# Reshaping a nanobody against RPABC1

The target is RPABC1, a subunit shared by RNA polymerases I, II and III, here from the obscura group of flies. All structures and binding changes below are computed predictions, not measurements.

Target sequence: MSSEMNDEAEVYKLWHIRKTLFEMSHDRGYLVTSAELDQTVEQFTELFGDKPSEQRPMRSDLTMLLSHADDPKNRMLVFFPEEPKVAVKTIKAYAHRMEGEGIHRAILVVRDCLTPPAKQSIMAMAPLYIMEQFLESELTINVTKHELVPQHVVLSDVEKKQLFRCYRLKESQMMRMLSSDPVARYYGLKPGQVVKIVRASESAGKYISYRIVC

Starting nanobody: EVQLVESGGGLVQPGGSLRLSCAASGFTISDYNIAWFRQAPGKEREGVSGIERDGGSTYYADSVKGRFTISSDNAKNTVYLQMNSLRPEDTAVYYCAREGPINIAPLVSDGYDYWGKGTLVTVSS

The two are predicted to dock like this:
């Protein structure tokens, strides 16, 4: 009885997490269909099952593969590790799959944590292979839809260069944004990338500012 | 009406200190980025120090780092610039400014639309 009630809650959680990841991927420029963005929990259970306690779905069934709209060879995997505390063995298995498929970026949906050797393994693969980590709790809501979070627009390298040339800027002169900022993590931003921030004004439309990720 | 009124300028010897004040009215200073600029005779206006809204980060021009400190007092709706170890090259009219709708960087004057009339600081023996 209690595991069956927990199954319903787990299904809703996994559905929300996948929905956030599709929205995140779309906002990063990956191809995501309207069907994927608008998937209902009923459609989710039809595809994957409604009994996670009975491995319907297995977390590996939830694996996502996305291609970037600008370059079909630029792909990203999203992994759902089974173990709550993710060990280095799992990281190495994911890395082997990424290498074998020619994929250089992945997201790990972590239930509790990574072991220190797992974290070190991920760091050692950078920058050739990038594995981002998100706790499940961070993905149950889309941070960019929070009422207190203004619109963020990531500048391309060309747009950044144009901005810097126009105003004769050095990176050291910019306002800063930590790479650990939830929005920086949402967009997968690297140090040196610039974000345009658009916030509503009470009296005069919109206020625009810029930050550089550090 | 947005207003910024600078005060605290004057004549000081090299190595001395001054504290500039920028009293704001018509808006709440914690809602906007505020910066100090200065202009020496015959030179372009340059950024000196800035403070982000909500008591965020502070920024300093390289020429004043370690000597100048920007701060705010939200209860008095006032921003301060503490200037220590003053040098003759710090001689200028100092202006307080509030960001407008498009603020590119904290010490870039193009992003600031509201300016005080300035206060003169003279560093001379």
């Amino acid at each position: 009885m209690s595991s069956e009630m927990n199954d319903e809650a787990e299904v809703y959680k996994l559905w929300h997490i996948r929905k956030t990841l599709f929205e995140m991927s779309h906002d990063r420029g990956y191809l995501v269909t309207s069907a994927e963005l608008d998937q209902t929990v009923e459609q989710f259970t039809e595809l994957f099952g409604d009994k996670p306690s009975e491995q319907r779905p297995m977390r590996s069934d939830l694996t996502m593969l996305l291609s970037h709209a600008d370059d079909p060879k630029n792909r990203m995997l999203v992994f759902f590790p089974e173990e709550p505390k993710v060990a280095v063995k799992t990281i190495k298995a994911y890395a082997h799959r990424m290498e074998g498929e020619g994929i250089h970026r992945a997201i790990l949906v972590v239930r509790d944590c990574l072991t220190p050797p797992a974290k070190q393994s991920i760091m050692a693969m950078a920058p050739l292979y990038i594995m981002e980590q998100f706790l499940e709790s961070e993905l149950t809501i889309n941070v960019t839809k929070h009422e207190l979070v203004p619109q963020h627009v990531v500048l391309s390298d060309v747009e950044k260069k144009q901005l810097f040339r126009c105003y004769r800027l050095k990176e050291s002169q910019m306002m800063r944004m930590l790479s650990s900022d939830p929005v920086a993590r949402y967009y997968g931003l690297k140090p040196g990338q610039v974000v345009k921030i658009v916030r509503a004004s009470e009296s005069a439309g919109k206020y625009i500012s810029y930050r550089i990720v550090c | 009406e947005v207003q910024l009124v600078e005060s605290g300028g004057g004549l000081v010897q090299p190595g001395g200190s001054l504290r500039l004040s920028c009293a704001a009215s018509g808006f709440t200073i914690s809602d906007y980025n505020i910066a100090w600029f200065r202009q020496a005779p015959g030179k372009e206006r340059e950024g000196v120090s800035g403070i982000e809204r909500d008591g965020g980060s502070t920024y300093y021009a390289d020429s004043v780092k370690g000597r100048f400190t920007i701060s705010s007092d939200n209860a008095k709706n006032t921003v301060y610039l503490q200037m220590n170890s003053l040098r003759p090259e710090d001689t200028a009219v100092y202006y307080c400014a509030r960001e407008g709708p498009i603020n590119i960087a904290p010490l870039v004057s193009d992003g600031y639309d509201y300016w005080g009339k300035g206060t003169l600081v003279t560093v001379s023996s």

Numbering runs sequentially along each chain, without an antibody scheme. Residues named here with numbers above 125 belong to the target, and the rest to the binder.

The nanobody sits mainly on its third binding loop, CDR3. Pro101 and Asn103 form backbone hydrogen bonds with a target strand at Ile208. Ile104 nestles against Leu163, Tyr167 and Tyr210, Pro106 covers Met174 and Met175, and Ile102 and Asp110 touch Ile208 and Tyr167, respectively.

Around this core, Tyr32 and Arg98 hold target Tyr207, while Tyr59 rests on Met175. Salt bridges join Glu52 to Arg211 and Glu99 to Arg199, which also lies against the like-charged Arg53. This is the first working design.

## Candidate 1

The variant with phenylalanine in place of Asn33 and valine in place of Ile104 is predicted to enhance affinity. In CDR1, Asn33 only grazes target Met175, whereas the ring lies against it, a favorable pairing with methionine. Val104 keeps its hydrophobic partners and, along with Ala105, reaches Leu169, although Ile102 and Asp110 lose their packing. Credit cannot be divided, and both replacements enter the working design.

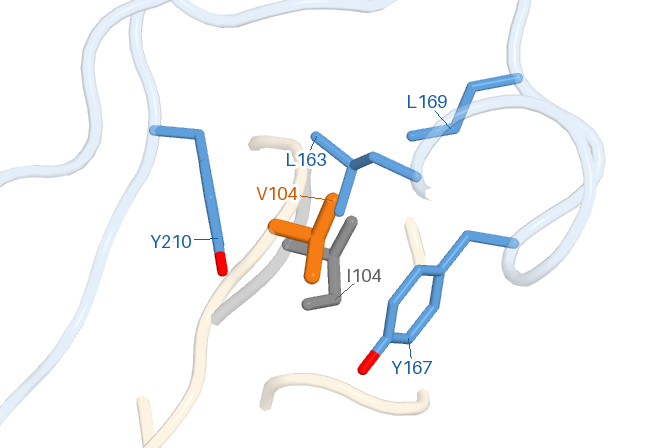
Valine (orange) in place of Ile104 (gray), with target Leu163, Tyr167, Leu169 and Tyr210 (blue). Only one of the repeated predictions is pictured each time, with dashes for its possible hydrogen bonds; the text follows the consensus of the predictions, so the two can differ.

## Candidate 2

The form with serine in place of Tyr32, valine in place of Gly100, leucine in place of Ile102 and tyrosine in place of Asn103 is expected to grip far less tightly. The original residues lie along target Tyr207 and Ile208. No reliable placement emerges for the variant, so disturbed strand pairing is only a guess.

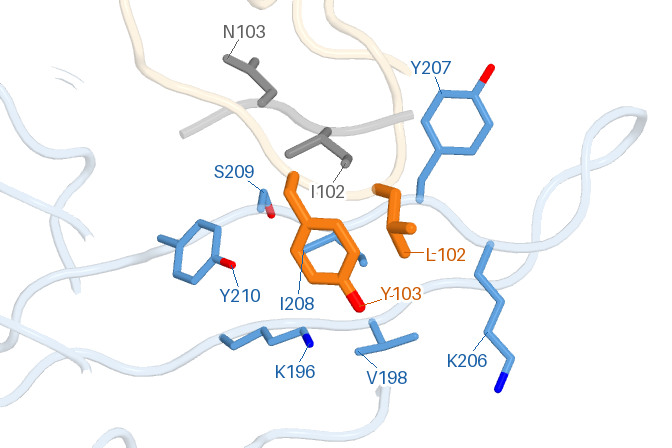
Tyrosine at 103 and leucine at 102, laid onto the earlier pose near target Tyr207, Ile208 and Ser209.

## Candidate 3

With histidine in place of Tyr32, serine in place of Gly56, leucine in place of Asn103 and leucine in place of Val108, predicted binding improves. Leu103 retains the backbone bond to target Ile208 and adds contact with Met175. Leu108 spans Tyr167 and Leu169, where valine hardly reaches. His32 stays on Tyr207, and Ser56 has no lasting partner. Asp31 and Glu99 also engage Arg199, with Glu99 leaning on Tyr207.

The added nonpolar coverage plausibly helps, though no replacement is isolated. All four join the working design.

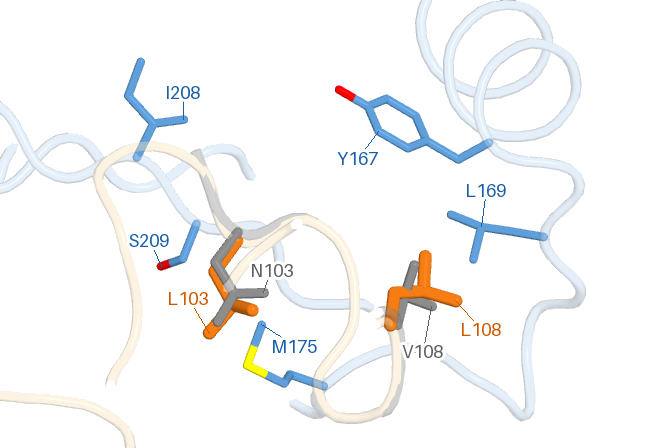
Leucines at 103 and 108, with target Tyr167, Leu169, Met175 and Ile208.

## Candidate 4

All told, the variant with glutamine in place of Phe33, lysine in place of Arg98, methionine in place of Pro101 and isoleucine in place of Val104 is predicted to bind more weakly. The three CDR3 replacements preserve their contacts, but positions 33 and 103 both slip off target Met175. That may outweigh new packing by Glu52 on Met175 and Ile102 on Ile208.

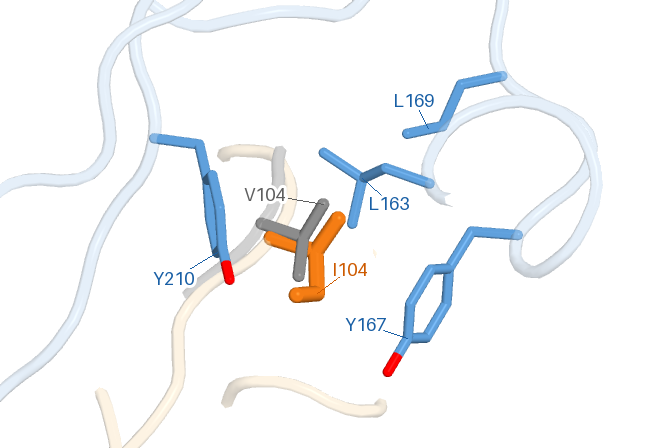
Isoleucine in place of Val104, with target Leu163, Tyr167, Leu169 and Tyr210.

## Candidate 5

Taken as a pair, phenylalanine in place of Tyr59 and phenylalanine in place of Ile102 are expected to loosen binding relative to the working design. Without its hydroxyl, position 59 in CDR2 still touches target Met175 but loses its packing and hydrogen bond at Arg176. Thr58 releases Arg176 too. Phe102 gains contact with Ile208, apparently without compensating.

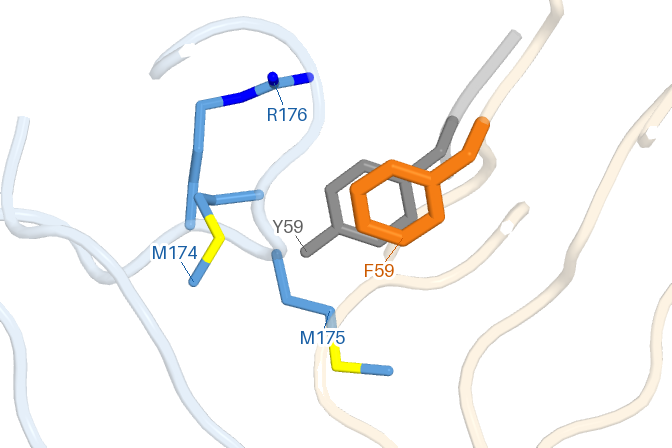
Phenylalanine in place of Tyr59, with target Met174, Met175 and Arg176.

## Candidate 6

What arginine in place of Ser109 and glutamate in place of Asp110 do to predicted binding is leave it about as is. Neither CDR3 position holds on to the target before or after, which probably explains why even an added charge matters little. The working design stays unchanged.

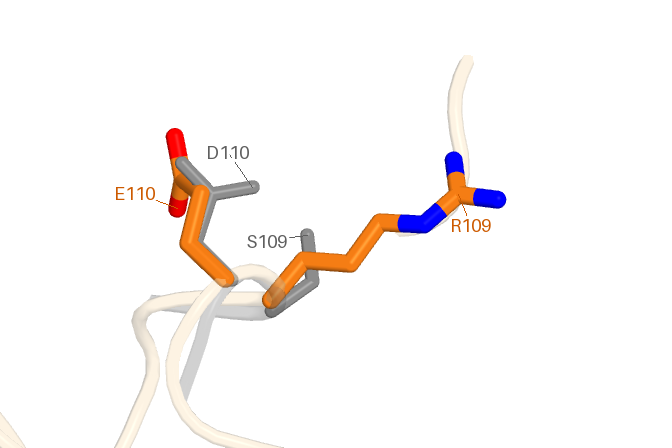
Arginine at 109 and glutamate at 110, with no target residue near enough to draw.

## Candidate 7

The variant with valine in place of Ile29 and aspartate in place of Ser57 is predicted to roughly preserve affinity. Position 29 stays out of the interface, while Asp57 gains a salt bridge to target Arg176. Such a bridge may only repay the cost of taking water away from the charges. Neither replacement is kept.

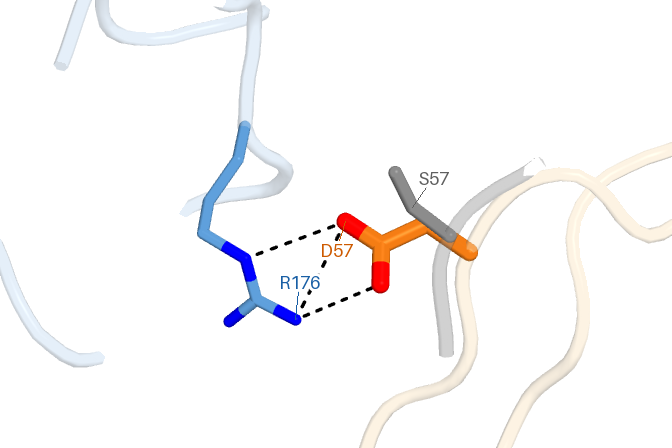
Aspartate in place of Ser57, with target Arg176.

## Candidate 8

The form with phenylalanine in place of Leu103 and valine in place of Pro106 is modelled as gripping less tightly. Phe103 adds contact with target Ser209 and a backbone bond to Tyr210. Val106 trades Met174 for Gln173, and Glu99 leaves Tyr207. The many new contacts make the result hard to explain, though losing proline's rigidity may carry a cost.

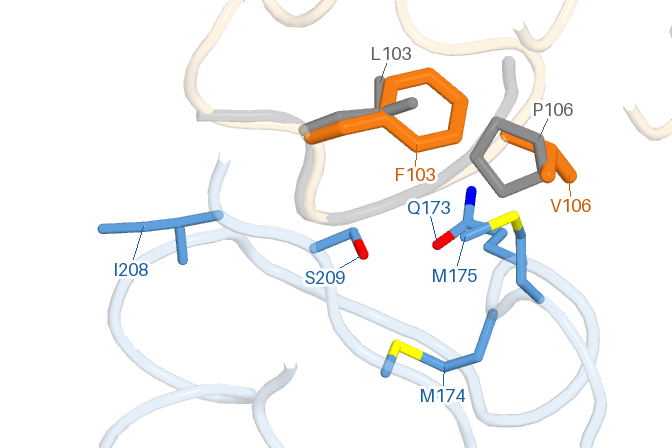
Phenylalanine at 103 and valine at 106, with target Gln173, Met174, Met175 and Ser209.

## Candidate 9

With asparagine in place of Phe33 and leucine in place of Glu52, computed binding holds about steady. The ring's packing on target Met175 disappears, as do the salt bridge to Arg211 and Thr58's bond to Arg176. Leu52 now lies against Met175, so one nonpolar side chain may be standing in for another. The pair is not adopted.

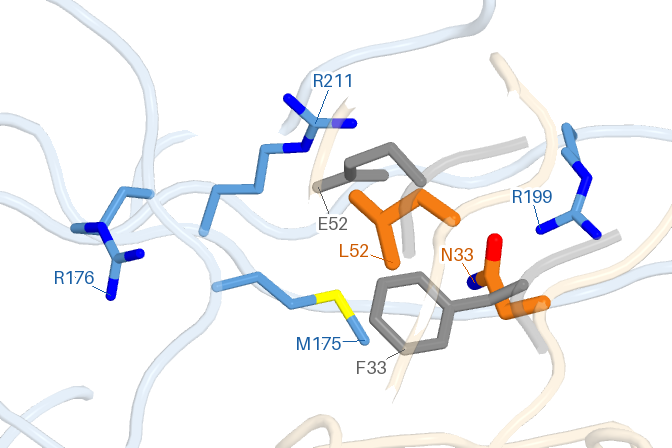
Leucine at 52 and asparagine at 33, with target Met175, Arg176, Arg199 and Arg211.

## Candidate 10

Overall, the variant with asparagine in place of Phe33, threonine in place of Arg53, phenylalanine in place of Ile102 and glycine in place of Leu103 is predicted to bind much more weakly. Target Met175 loses the packing from 33 and 103, Tyr207 loses His32 and Arg98, and Arg199 loses Asp31 and Arg53. Removing a like-charge pairing and setting Phe102 on Ile208 and Tyr210 seem poor compensation.

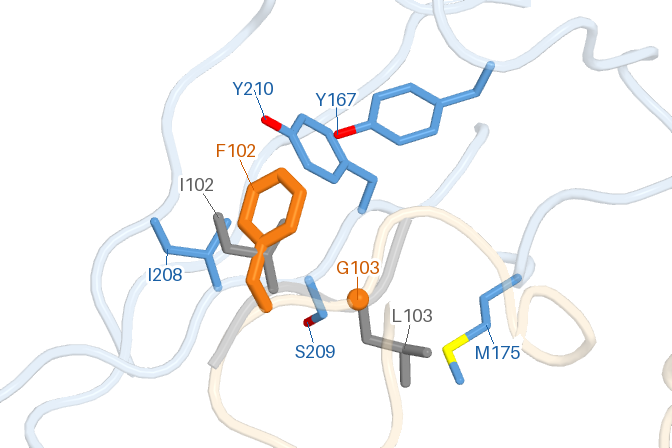
Glycine at 103 and phenylalanine at 102, with target Met175, Ile208 and Tyr210.

## Candidate 11

Taken together, tyrosine in place of Phe33 and valine in place of Pro106 are expected to give looser binding than the working design. Tyr33 keeps target Met175 and adds a hydrogen bond to Arg211, while Val106 gives up Met174. Candidate 8 shares this valine and this loss, which casts suspicion on it without proving the case.

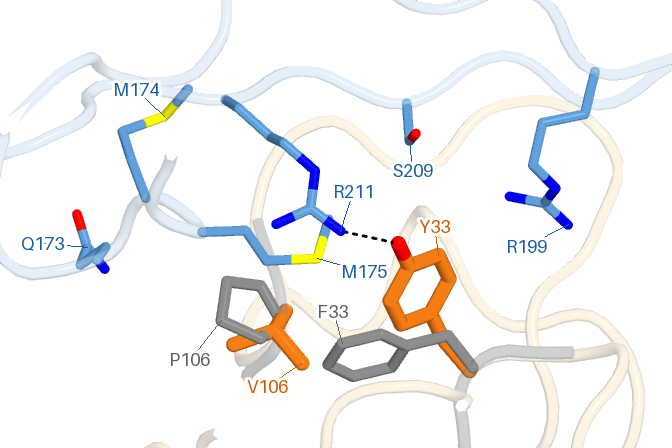
Tyrosine at 33 and valine at 106, with target Met174, Met175 and Arg211.

## Candidate 12

The predicted effect of alanine in place of His32, asparagine in place of Phe33, phenylalanine in place of Glu52 and glycine in place of Leu103 is to weaken binding sharply. Ala32 no longer reaches target Tyr207, positions 33 and 103 uncover Met175, and links to Arg176, Arg199 and Arg211 are lost. Phe52 on Met175 and new hydrogen bonds to Tyr207 apparently cannot offset so much.

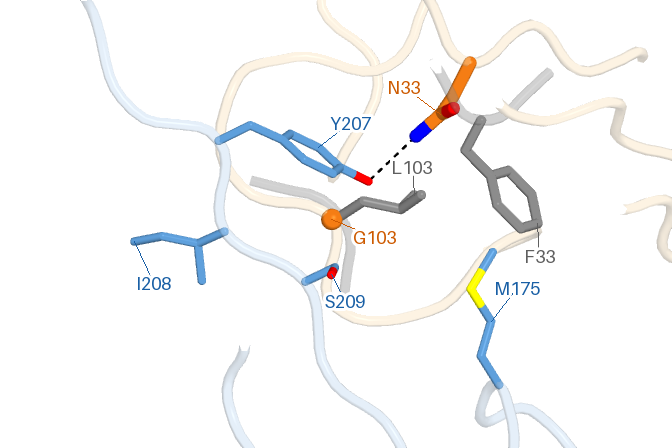
Glycine at 103 and asparagine at 33, with target Met175, Tyr207 and Ile208.

## Candidate 13

The variant with leucine in place of Ile29, glycine in place of Leu103, proline in place of Ala105 and serine in place of Pro106 is predicted to lower affinity greatly. It removes side chains that cover target Met174 and Met175, and moving the proline may reshape CDR3. Its position on the target is too uncertain to confirm this.

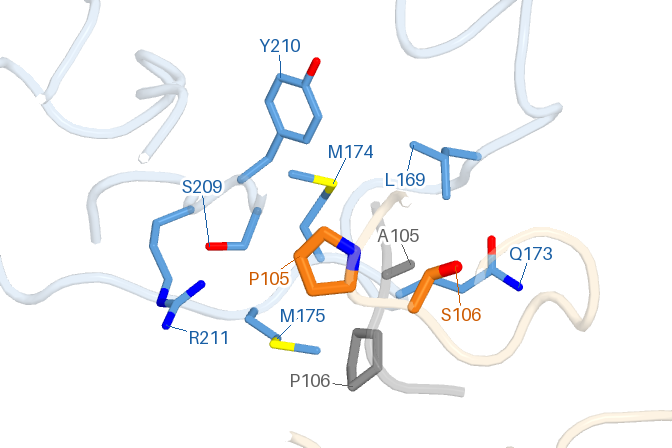
Proline at 105 and serine at 106, with target Leu169, Gln173, Met174 and Met175.

## Candidate 14

The form with tyrosine in place of Asp31, serine in place of Thr58, leucine in place of Tyr59 and arginine in place of Gly100 is expected to grip far less tightly. Positions 58 and 59 let go of target Arg176, and Leu59 merely brushes Met175. Positions 31 and 99 lose their bonds to Arg199. New contacts from Tyr31 and Thr28 to Glu202 seem insufficient to replace these anchors.

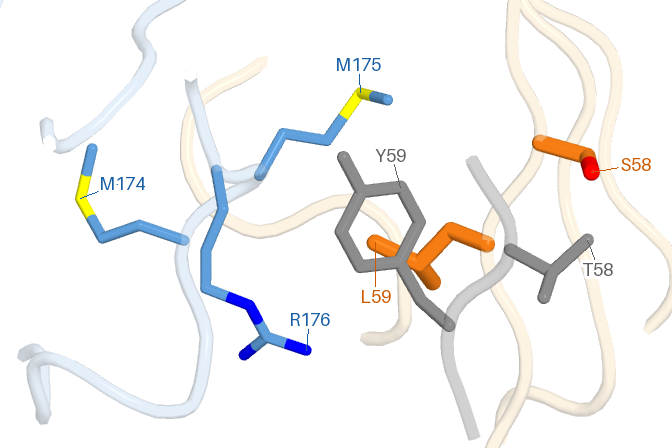
Leucine at 59 and serine at 58, with target Met174, Met175 and Arg176.

## Candidate 15

With leucine in place of Phe33 and phenylalanine in place of Leu108, modelled binding weakens. Leu33 scarcely reaches target Met175, and Phe108 keeps Leu169 but exchanges Tyr167 for the more polar Gln173. Both replacements are hydrophobic, suggesting that shape matters as well as greasiness.

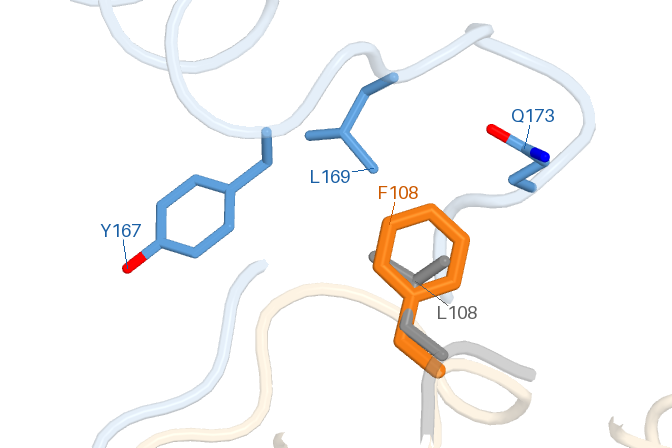
Phenylalanine in place of Leu108, with target Tyr167, Leu169 and Gln173.

## Candidate 16

All told, the variant with leucine in place of Phe33, leucine in place of Pro101, tyrosine in place of Leu103 and methionine in place of Ala105 is predicted to bind far more weakly. The original residues surround target Met175 and pair with Ile208. A bulkier CDR3 could crowd that site, but there is no dependable structure to inspect.

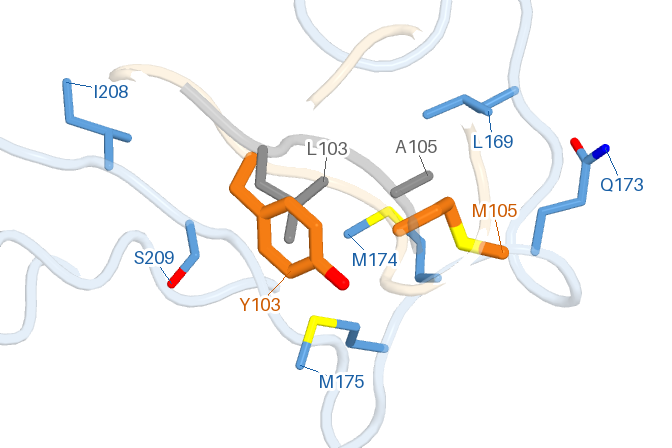
Tyrosine at 103 and methionine at 105, with target Leu169, Gln173, Met175 and Ile208.

## Candidate 17

As a set, asparagine in place of Asp31, phenylalanine in place of Tyr59, leucine in place of Gly100 and leucine in place of Ala105 are expected to loosen binding severely. Phe59 lacks the hydroxyl for bonding to target Arg176, and the leucines add bulk where small residues skirt the target. These remain possible causes only, since the variant cannot be placed with confidence.

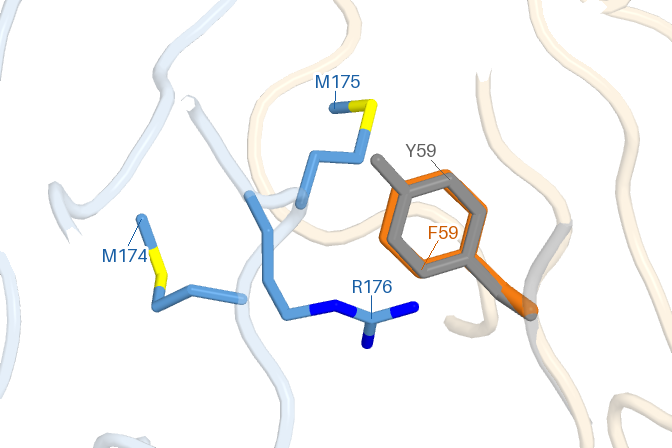
Phenylalanine in place of Tyr59, laid onto the earlier pose beside target Met174, Met175 and Arg176.

## Candidate 18

The computed effect of valine in place of Ile29, tyrosine in place of His32, methionine in place of Ile34 and isoleucine in place of Val104 is to leave binding much as it is. Positions 29 and 34 have no stable target partners, either ring at 32 meets Tyr207, and either branched residue at 104 fits the same patch. None is carried forward.

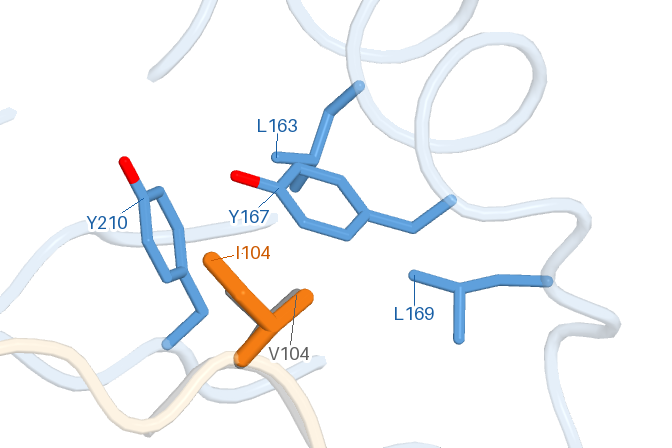
Isoleucine in place of Val104, beside target Leu163, Tyr167, Leu169 and Tyr210.

## The resulting design

Candidate 3 is the best overall, with a confidently modelled interface and stronger predicted binding than the start. It carries His32, Phe33, Ser56, Leu103, Val104 and Leu108.

Final sequence: EVQLVESGGGLVQPGGSLRLSCAASGFTISDHFIAWFRQAPGKEREGVSGIERDGSSTYYADSVKGRFTISSDNAKNTVYLQMNSLRPEDTAVYYCAREGPILVAPLLSDGYDYWGKGTLVTVSS

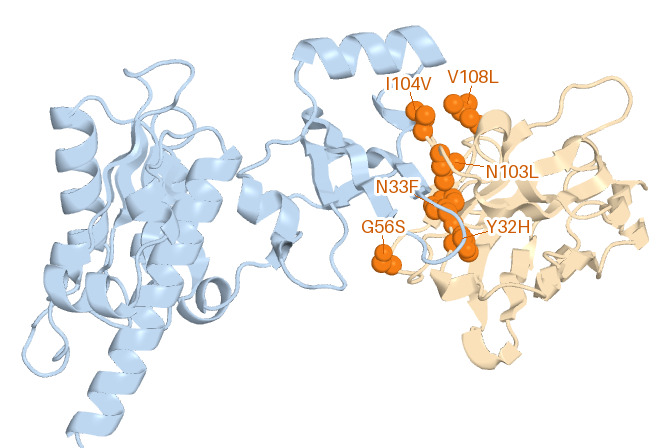
The whole complex, with the target pale blue, the binder pale orange and side chains changed from the start as orange spheres.

## What this target wants

The predictions favor a CDR3 that pairs its backbone with target Ile208 through positions 101 and 103, surrounded by well-fitted nonpolar side chains. Phe33, Leu103 and Pro106 cover Met175, while valine or isoleucine at 104 and leucine at 108 cover the patch around Tyr167. At the edges, they favor histidine or tyrosine at 32 against Tyr207, tyrosine at 59 for the Arg176 backbone, and retained links from Asp31 and Glu99 to Arg199.

Because replacements come in groups, the warnings are inferences. The predictions disfavor glycine or aromatic residues at 103, replacing Pro101, Pro106 or Tyr59, and enlarging Gly100 or Ala105. Extra charges at 57 or 109 bring no evident gain, and new polar contacts appear to be a poor trade for nonpolar cover on Met175.